The target is a DUF211 domain-containing protein.

Target sequence: MAVSIRRLVLDSLKPREISIIELSRVLCQVTGVEEVDITVTEVDAKTETIKLIIRGSNINYENLSKVMGEYGVAIRSIDEINVSKTKMVPQKK

Starting minibinder sequence: SEERRRRLRRLVAEYTERIAAARRLLAQEGGGEVGPEGARFLREFLSARFLEAALARQGSRRYRLDARLRRRVERKLRAYELQRRTARQALAQ

This is the structural model for those sequences.
């Protein structure tokens, strides 16, 4: 029986030159991620503060954060997390 | 990719400059007027909305490094440090 992350709300800092469209598409390709919502909450000359809502069946936080770091996105805090036991798929005949 | 690594190196250099500038501004003792270099830092790296509110609150045409402005610069400094650390970690991968 495994424990899986189903949802994360992240407060993060993004370089201005990285579009949230590109970032959201890239993050949706991370294994276990099914949905990404990005809101820009504050903008200055070089940095955007963003709120990310990541949903999925079994989100690998380490891989997610690594991909974010490759795009220069720094996670400031995990504001919300939802974790559940992973259910086995019933065996079918 | 090599393009992504070049971006990360540029970000590290930029954050290093911003960190140094923020530290120089914060080295000012007391809540007096901010000098030309500090004013340039504020205009370039903090939101225009916050800065307009600061001038209105202070009743001044020049920024004063009061407690509220100092706290905002301190928060920005910590954000730059986190962003630089994140970029450095990604480059080490």
């Amino acid at each position: 029986m495994a424990v899986s992350i189903r949802r994360l709300v992240l407060d993060s800092l993004k370089p201005r030159e990285i579009s949230i469209i590109e970032l959201s598409r890239v993050l949706c390709q991370v294994t276990g991620v099914e949905e990404v919502d990005i809101t820009v909450t504050e903008v200055d000359a070089k940095t955007e503060t963003i709120k990310l809502i990541i949903r999925g069946s079994n989100i690998n936080y380490e891989n997610l954060s690594k991909v974010m770091g490759e795009y220069g996105v720094a996670i400031r805090s995990i504001d919300e997390i939802n974790v559940s036991k992973t259910k086995m798929v019933p065996q079918k005949k | 990719s090599e393009e992504r690594r070049r971006r990360l190196r540029r970000l590290v250099a930029e954050y290093t400059e911003r960190i140094a500038a923020a530290r120089r501004l914060l080295a000012q003792e007391g809540g007096g007027e901010v000098g030309p270099e500090g004013a340039r830092f504020l205009r370039e790296f903090l939101s225009a909305r916050f800065l307009e509110a600061a001038l209105a609150r202070q009743g001044s045409r020049r920024y004063r490094l009061d407690a509220r402005l100092r706290r905002r610069v301190e928060r920005k400094l910590r954000a730059y440090e986190l962003q630089r650390r994140t970029a450095r970690q990604a480059l080490a991968q």

Nothing here was measured in the lab: all structures and binding effects are computational predictions.

## Round 1: Tyr15Phe/Glu44Trp

The predicted verdict on Tyr15Phe/Glu44Trp was an impaired binder, so the starting design remained the reference, the best design so far. Binder residue 15 traded a faint contact with target Pro15 for one with Thr47, and residue 44 only grazed target Ala45 before and after. Elsewhere, binder Tyr80 gained a hydrogen bond to target Asp44, while binder Phe45 came off target Lys46. Neither change could be blamed alone.

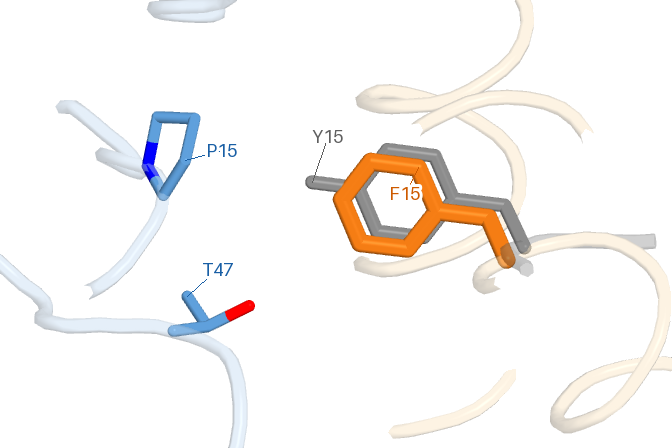
Tyr15Phe near target Pro15 and Thr47, with the old side chain in gray, the new one in orange and target residues in blue. These views use one predicted model apiece and draw its polar contacts as dashes; the text follows the consensus of the predictions, so the two can differ.

## Round 2: Lys76Met

Lys76Met on the binder sent predicted binding down against the reference. The lysine, in helix 4, had formed a salt bridge with target Asp44, which the uncharged methionine merely brushed. Losing that charge pair with nothing in return probably explained the drop.

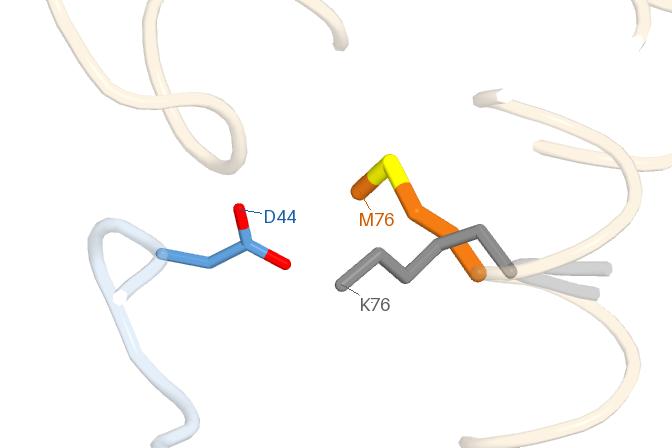
Lys76Met beside target Asp44.

## Round 3: Leu8Arg/Ala90Leu

The Leu8Arg/Ala90Leu mutant was expected to bind far less avidly than the reference. Binder Leu8, in helix 1, had rested against target Glu70, and Ala90, in helix 4, had skimmed target Gly69 and Glu70. The variant could not be placed reliably on the target. Larger side chains may have crowded this shared patch.

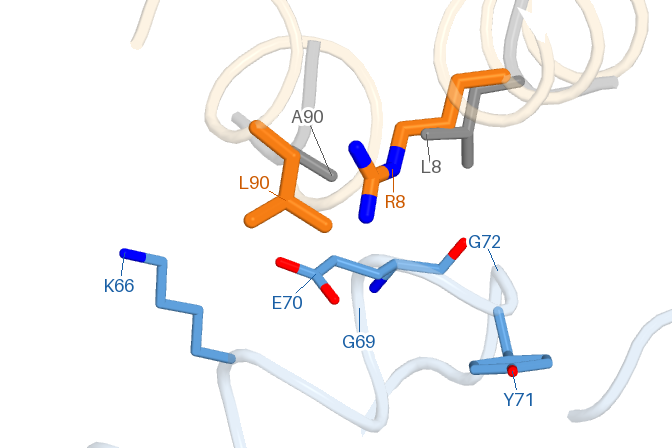
Leu8Arg/Ala90Leu laid onto the reference pose, near target Lys66, Gly69 and Glu70.

## Round 4: Phe45His/Leu82His

Against the reference, Phe45His/Leu82His was predicted to leave a much poorer binder. Binder Phe45, in helix 2, had leaned on target Lys46, and Leu82, in helix 4, on the target strand carrying Ala74 and Arg76. Histidine made both hydrophobic positions more polar, but no trustworthy complex emerged to show which mattered.

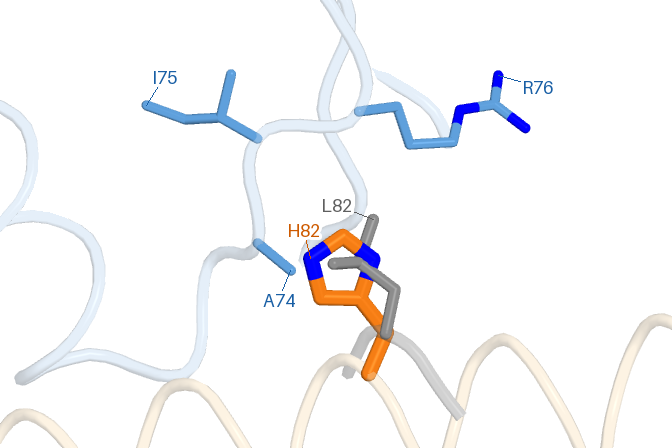
Leu82His beside target Ala74, Ile75 and Arg76.

## Round 5: Ala79Gly/Thr86Ser

For Ala79Gly/Thr86Ser, the computed verdict was a severely impaired binder. In the reference, binder Ala79 just reached target Leu13, and Thr86 sat against target Ala74. The variant's placement was uncertain. Each change removed a methyl group from helix 4, and glycine tends to loosen helices, so thinner packing and a less stable helix were both plausible causes.

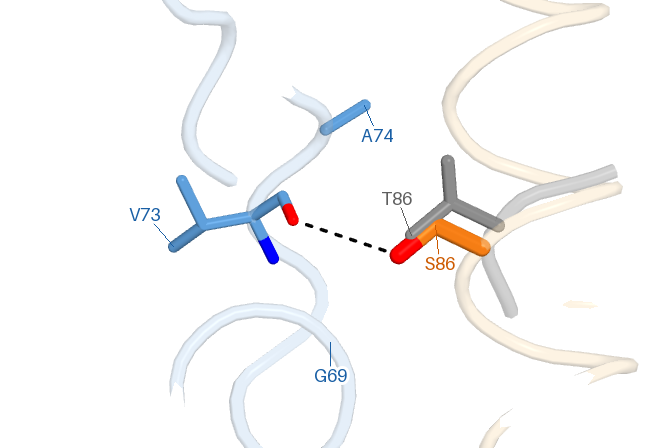
Thr86Ser with target Gly69, Val73 and Ala74.

## Round 6: Arg18Lys/Lys76Leu

With Arg18Lys/Lys76Leu, modelled binding fell far below the reference. Binder Arg18 had lain against target Lys46 despite their like charges, and lysine kept that positive charge. Leucine at 76 could not replace the salt bridge to target Asp44. With no dependable binding mode to inspect, the size of the loss went unexplained.

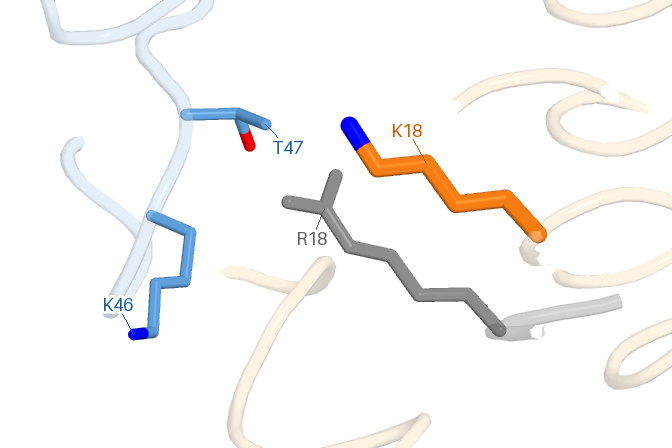
Arg18Lys near target Lys46 and Thr47.

## Round 7: Leu11Glu

The Leu11Glu mutant was predicted to bind less tightly than the reference. Like leucine, the glutamate in helix 1 lay against target Pro15, but it also brought a negative charge close to target Glu17, suggesting repulsion. Binder Arg4 lost its salt bridge to target Glu70 as well, and Phe45 its contact with target Lys46.

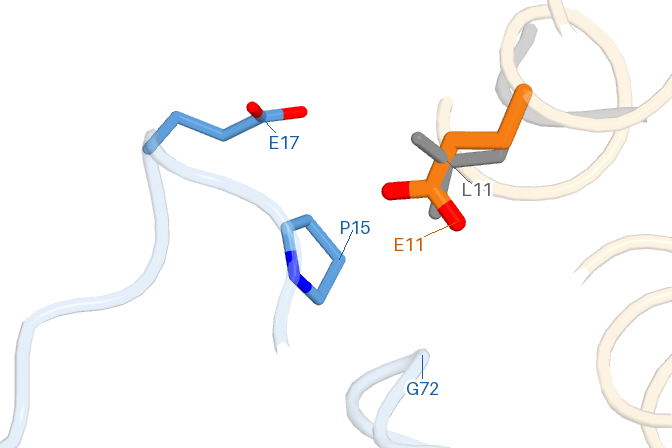
Leu11Glu with target Pro15, Glu17 and Gly72.

## Round 8: Lys76Tyr/Leu82Ser

Compared with the reference, Lys76Tyr/Leu82Ser was computed to give a far poorer binder. Tyrosine removed the charge that had paired with target Asp44, and serine removed most of the side chain that had covered target Ala74 and Arg76. No convincing complex was found, and either loss could have contributed.

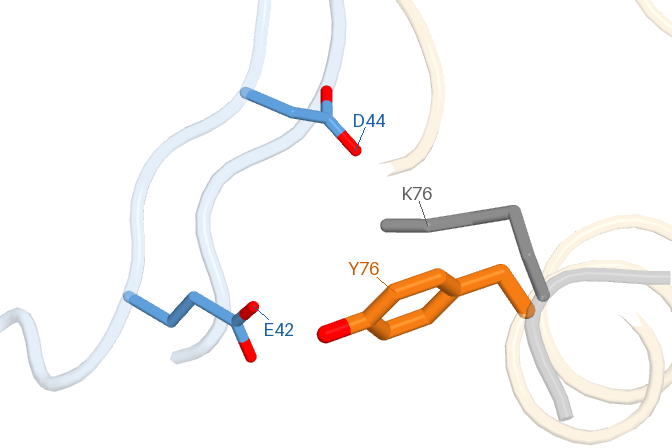
Lys76Tyr laid onto the reference pose, near target Glu42 and Asp44.

## Round 9: Leu82Ala/Thr86Met

Leu82Ala/Thr86Met drew a prediction of heavily impaired binding. The two original binder residues, a helical turn apart, had both pressed on target Ala74. Enlarging one apparently did not make up for shrinking the other, though the variant's pose was too uncertain to reveal new contacts.

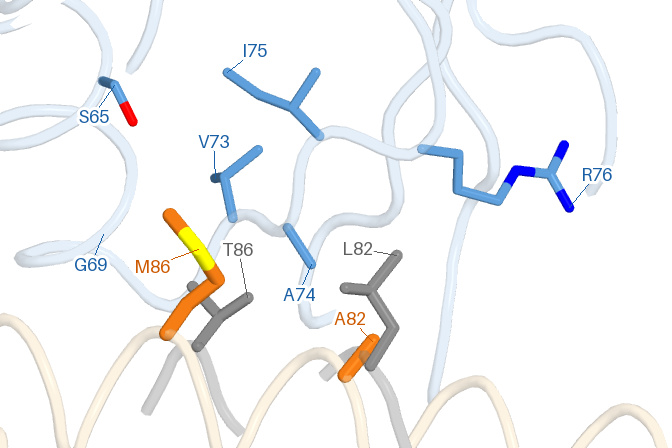
Leu82Ala/Thr86Met near target Gly69, Ala74 and Arg76.

## Round 10: Lys76Met/Gln83Met

Lys76Met/Gln83Met moved predicted binding up, and both changes were carried into a new reference. Binder Gln83 had rested only on target Leu13, whereas Met83 spread across Leu13, Lys14, Pro15 and Thr47. Met76 made no lasting contact, but binder Arg72 picked up the salt bridge to target Asp44, and Arg75 formed one with target Glu42. Binder Arg4 lost its bridge to target Glu70, and Leu11 eased off target Pro15.

Because Lys76Met alone had hurt in round 2, the gain pointed to Gln83Met. A flexible, nonpolar methionine probably suited this carbon-rich patch better than a polar amide did.

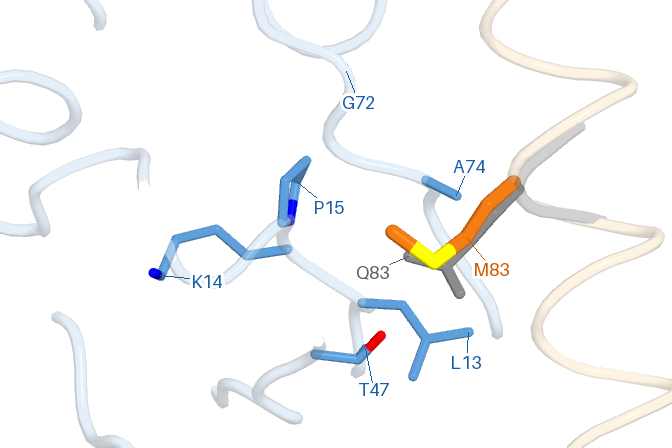
Gln83Met among target Leu13, Lys14, Pro15 and Thr47.

## Round 11: Leu82Ser

The Leu82Ser mutant was expected to bind much less avidly than the new reference. Leucine had covered target Ala74 and Arg76, and with serine the binder found no reliable position. This lone change suggested that hydrophobic bulk at 82 was important, and that losing it might have sufficed to sink rounds 4, 8 and 9.

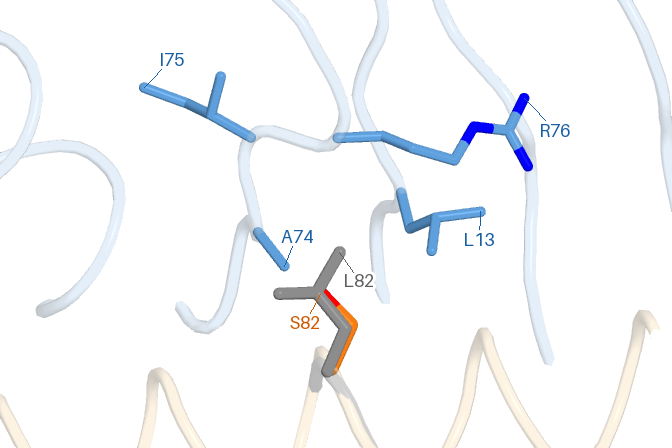
Leu82Ser laid onto the reference pose, with target Leu13, Ala74, Ile75 and Arg76.

## Round 12: Leu8Lys

Against the reference, Leu8Lys was predicted to make a far weaker binder. The lysine kept leucine's contact with target Glu70 and even added a salt bridge to it, while binder Ala90 lost its packing against target Gly69. These contacts did not account well for so large a drop. Perhaps taking a charge partly out of water cost more than the bridge repaid.

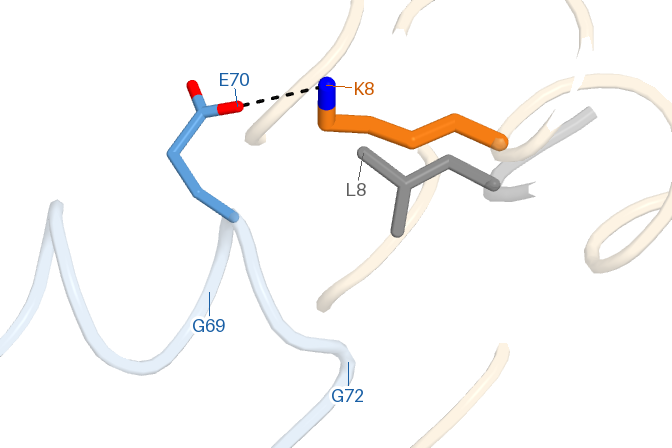
Leu8Lys beside target Gly69, Glu70 and Gly72.

## Round 13: Ala90His/Gln93Glu

The modelled verdict on Ala90His/Gln93Glu was a badly impaired binder. Binder His90 kept alanine's contact with target Gly69 and also reached Lys66. At the binder's tip, Gln93 had lain against target Lys66 and hydrogen-bonded to Glu70, but Glu93 held neither. Gains elsewhere, including binder Arg4's bridge to target Glu70, did not compensate. Crowding at 90 or repulsion between the glutamates may have been responsible.

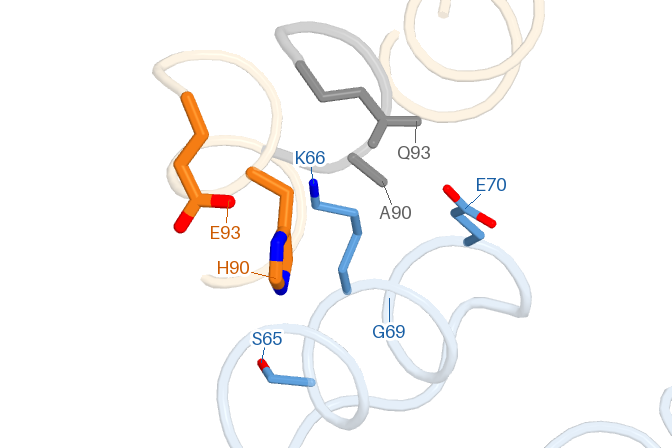
Ala90His/Gln93Glu near target Lys66, Gly69 and Glu70.

## Round 14: Arg75Lys/Leu82Glu

Arg75Lys/Leu82Glu took computed binding sharply down from the reference. Binder Arg75 had paired with target Glu42, whereas Lys75 sat near the like-charged target Arg76. Glu82 only skimmed target Ala74 and Ile75, giving up leucine's close fit, and binder Met83 shifted from target Thr47 toward Ala74. Both changes looked unfavorable, though their shares were unknown.

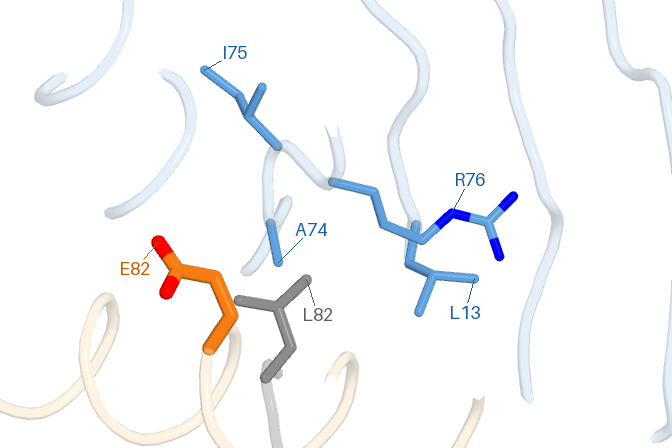
Leu82Glu with target Leu13, Ala74, Ile75 and Arg76.

## Round 15: Tyr80Ser/Leu82Ser

The Tyr80Ser/Leu82Ser mutant was predicted to hold the target far more weakly than the reference did. Binder Tyr80 had only a glancing contact with target Thr47, while Leu82 fitted against target Ala74 and Arg76. No credible pose remained. Leu82Ser alone had done the same, so this said little about position 80.

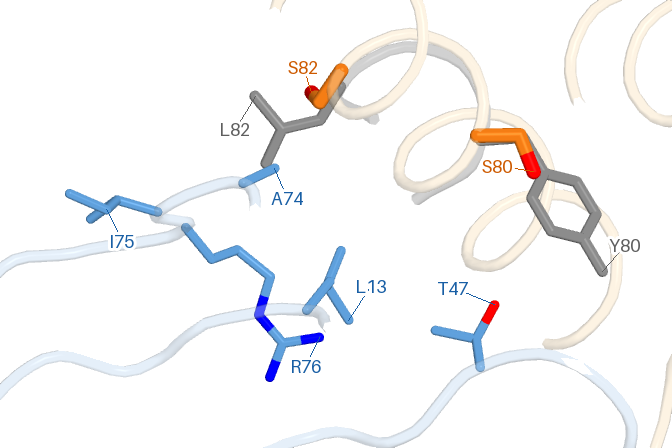
Tyr80Ser/Leu82Ser near target Thr47, Ala74 and Arg76.

## Round 16: Arg7Val/Leu11Gln

Arg7Val/Leu11Gln was predicted to leave binding about unchanged, and the reference stayed. Val7 gave up arginine's contact with target Ile18. Gln11 brushed target Pro15 and Gly72, where leucine had brushed Pro15 and Glu17, and binder Arg4 lost its hydrogen bond to target Tyr71. These helix 1 contacts seemed to carry little weight in this design.

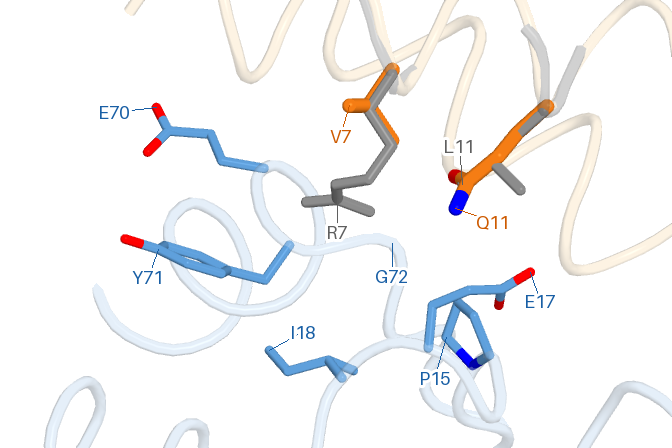
Arg7Val/Leu11Gln with target Pro15, Glu17, Ile18 and Gly72.

## Round 17: Phe45Trp/Leu82Glu

For Phe45Trp/Leu82Glu, the prediction was a greatly impaired binder. Trp45 replaced phenylalanine's packing against target Lys46 with light touches along Asp44, Ala45 and Lys46. Glu82 again hardly reached target Ala74 and Ile75, and binder Ala90 came away from target Gly69. The echo of round 14 made Leu82Glu the likelier cause, although it was not tested alone.

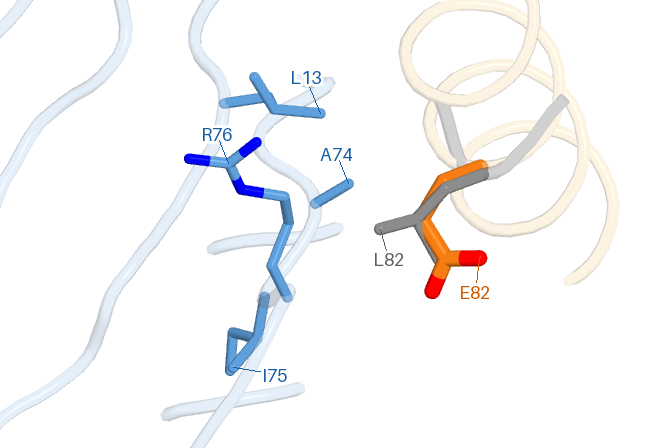
Leu82Glu beside target Leu13, Ala74, Ile75 and Arg76.

## Round 18: Arg18Gln/Ala79Ile

Arg18Gln/Ala79Ile raised predicted binding, and the pair joined the reference. Gln18 lost arginine's contact with target Lys46, but also removed a positive charge from that lysine's neighborhood. Ile79 met target Leu13 as alanine had, with a larger hydrophobic side chain. Either change could have helped.

Elsewhere, binder Arg10 paired with target Glu17, Leu11 settled back onto target Pro15, and binder Glu14 replaced Phe45 against target Lys46.

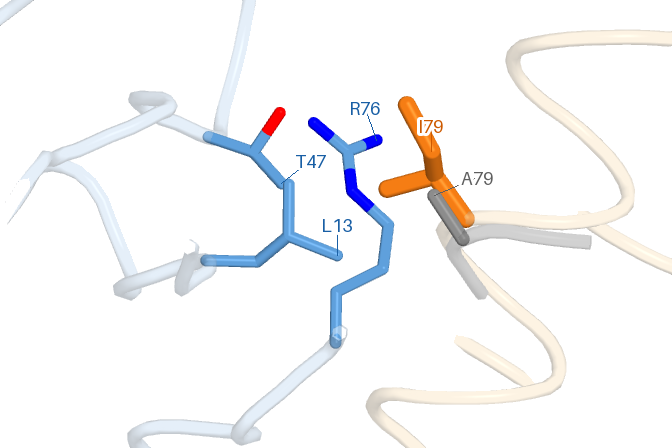
Ala79Ile with target Leu13, Thr47 and Arg76.

## Round 19: Phe45Ser

The Phe45Ser mutant was expected to bind more avidly than the reference, and the change was kept. Binder Phe45 had by now only grazed target Ala45, whereas the backbone of Ser45 hydrogen-bonded to that residue's backbone. Binder Ser47 gained a backbone hydrogen bond to target Asp44, Gln18 met target Lys46, and Met76 met target Thr47, although binder Glu14 lost its packing and salt bridge with Lys46. The smaller side chain probably let the binder draw closer to this target loop.

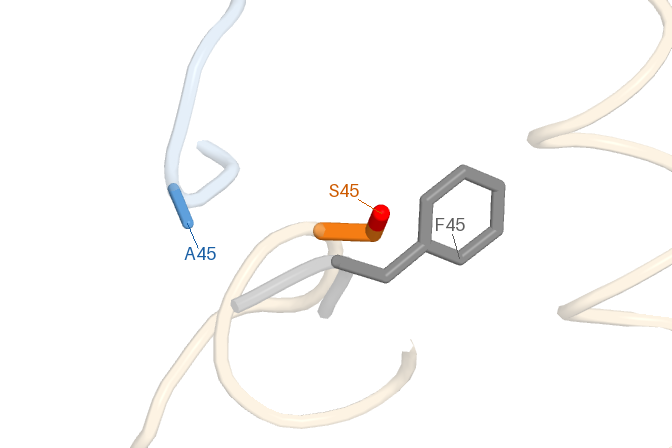
Phe45Ser beside target Ala45.

## What this target wants

The best design overall carried Arg18Gln/Phe45Ser/Lys76Met/Ala79Ile/Gln83Met. It was predicted to bind far better than the start, with a confidently modelled interface.

Final sequence: SEERRRRLRRLVAEYTEQIAAARRLLAQEGGGEVGPEGARFLRESLSARFLEAALARQGSRRYRLDARLRRRVERMLRIYELMRRTARQALAQ

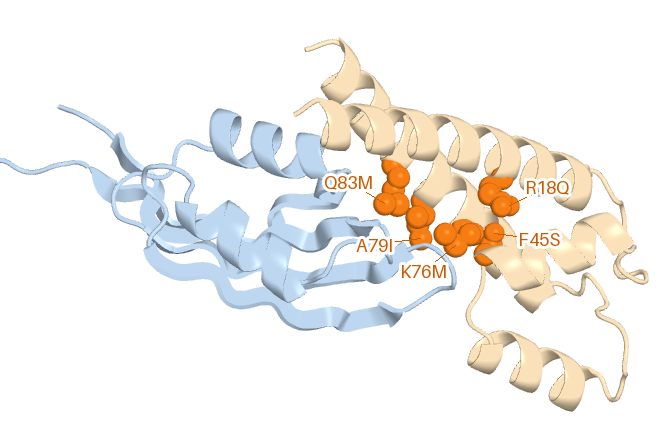
The final complex, with the target in pale blue, the binder in pale orange and side chains that differ from the start as orange spheres.

The predictions favored a hydrophobic face on binder helix 4: Leu82 against target Ala74 and Arg76, and Met83 across target Leu13, Lys14, Pro15 and Thr47. Every variant that replaced Leu82 fared far worse. Binder Ile79, Thr86 and Ala90 extended this face onto target Leu13, Ala74 and Gly69, respectively, though those positions were only changed in pairs. In helix 1, leucine was preferred at 8, against target Glu70.

Around that core, the predictions favored a small serine at binder position 45, with backbone hydrogen bonds to the target's Asp44–Ala45 loop, and possibly a neutral residue at 18 beside target Lys46. Binder Arg72 and Arg75 supplied positive charge for target Glu42, as Arg10 did for target Glu17.

On the binder, the predictions argued against small, polar or charged residues at 82, positive charge at 8, negative charge at 11, and giving up the Lys76 salt bridge without a compensating gain.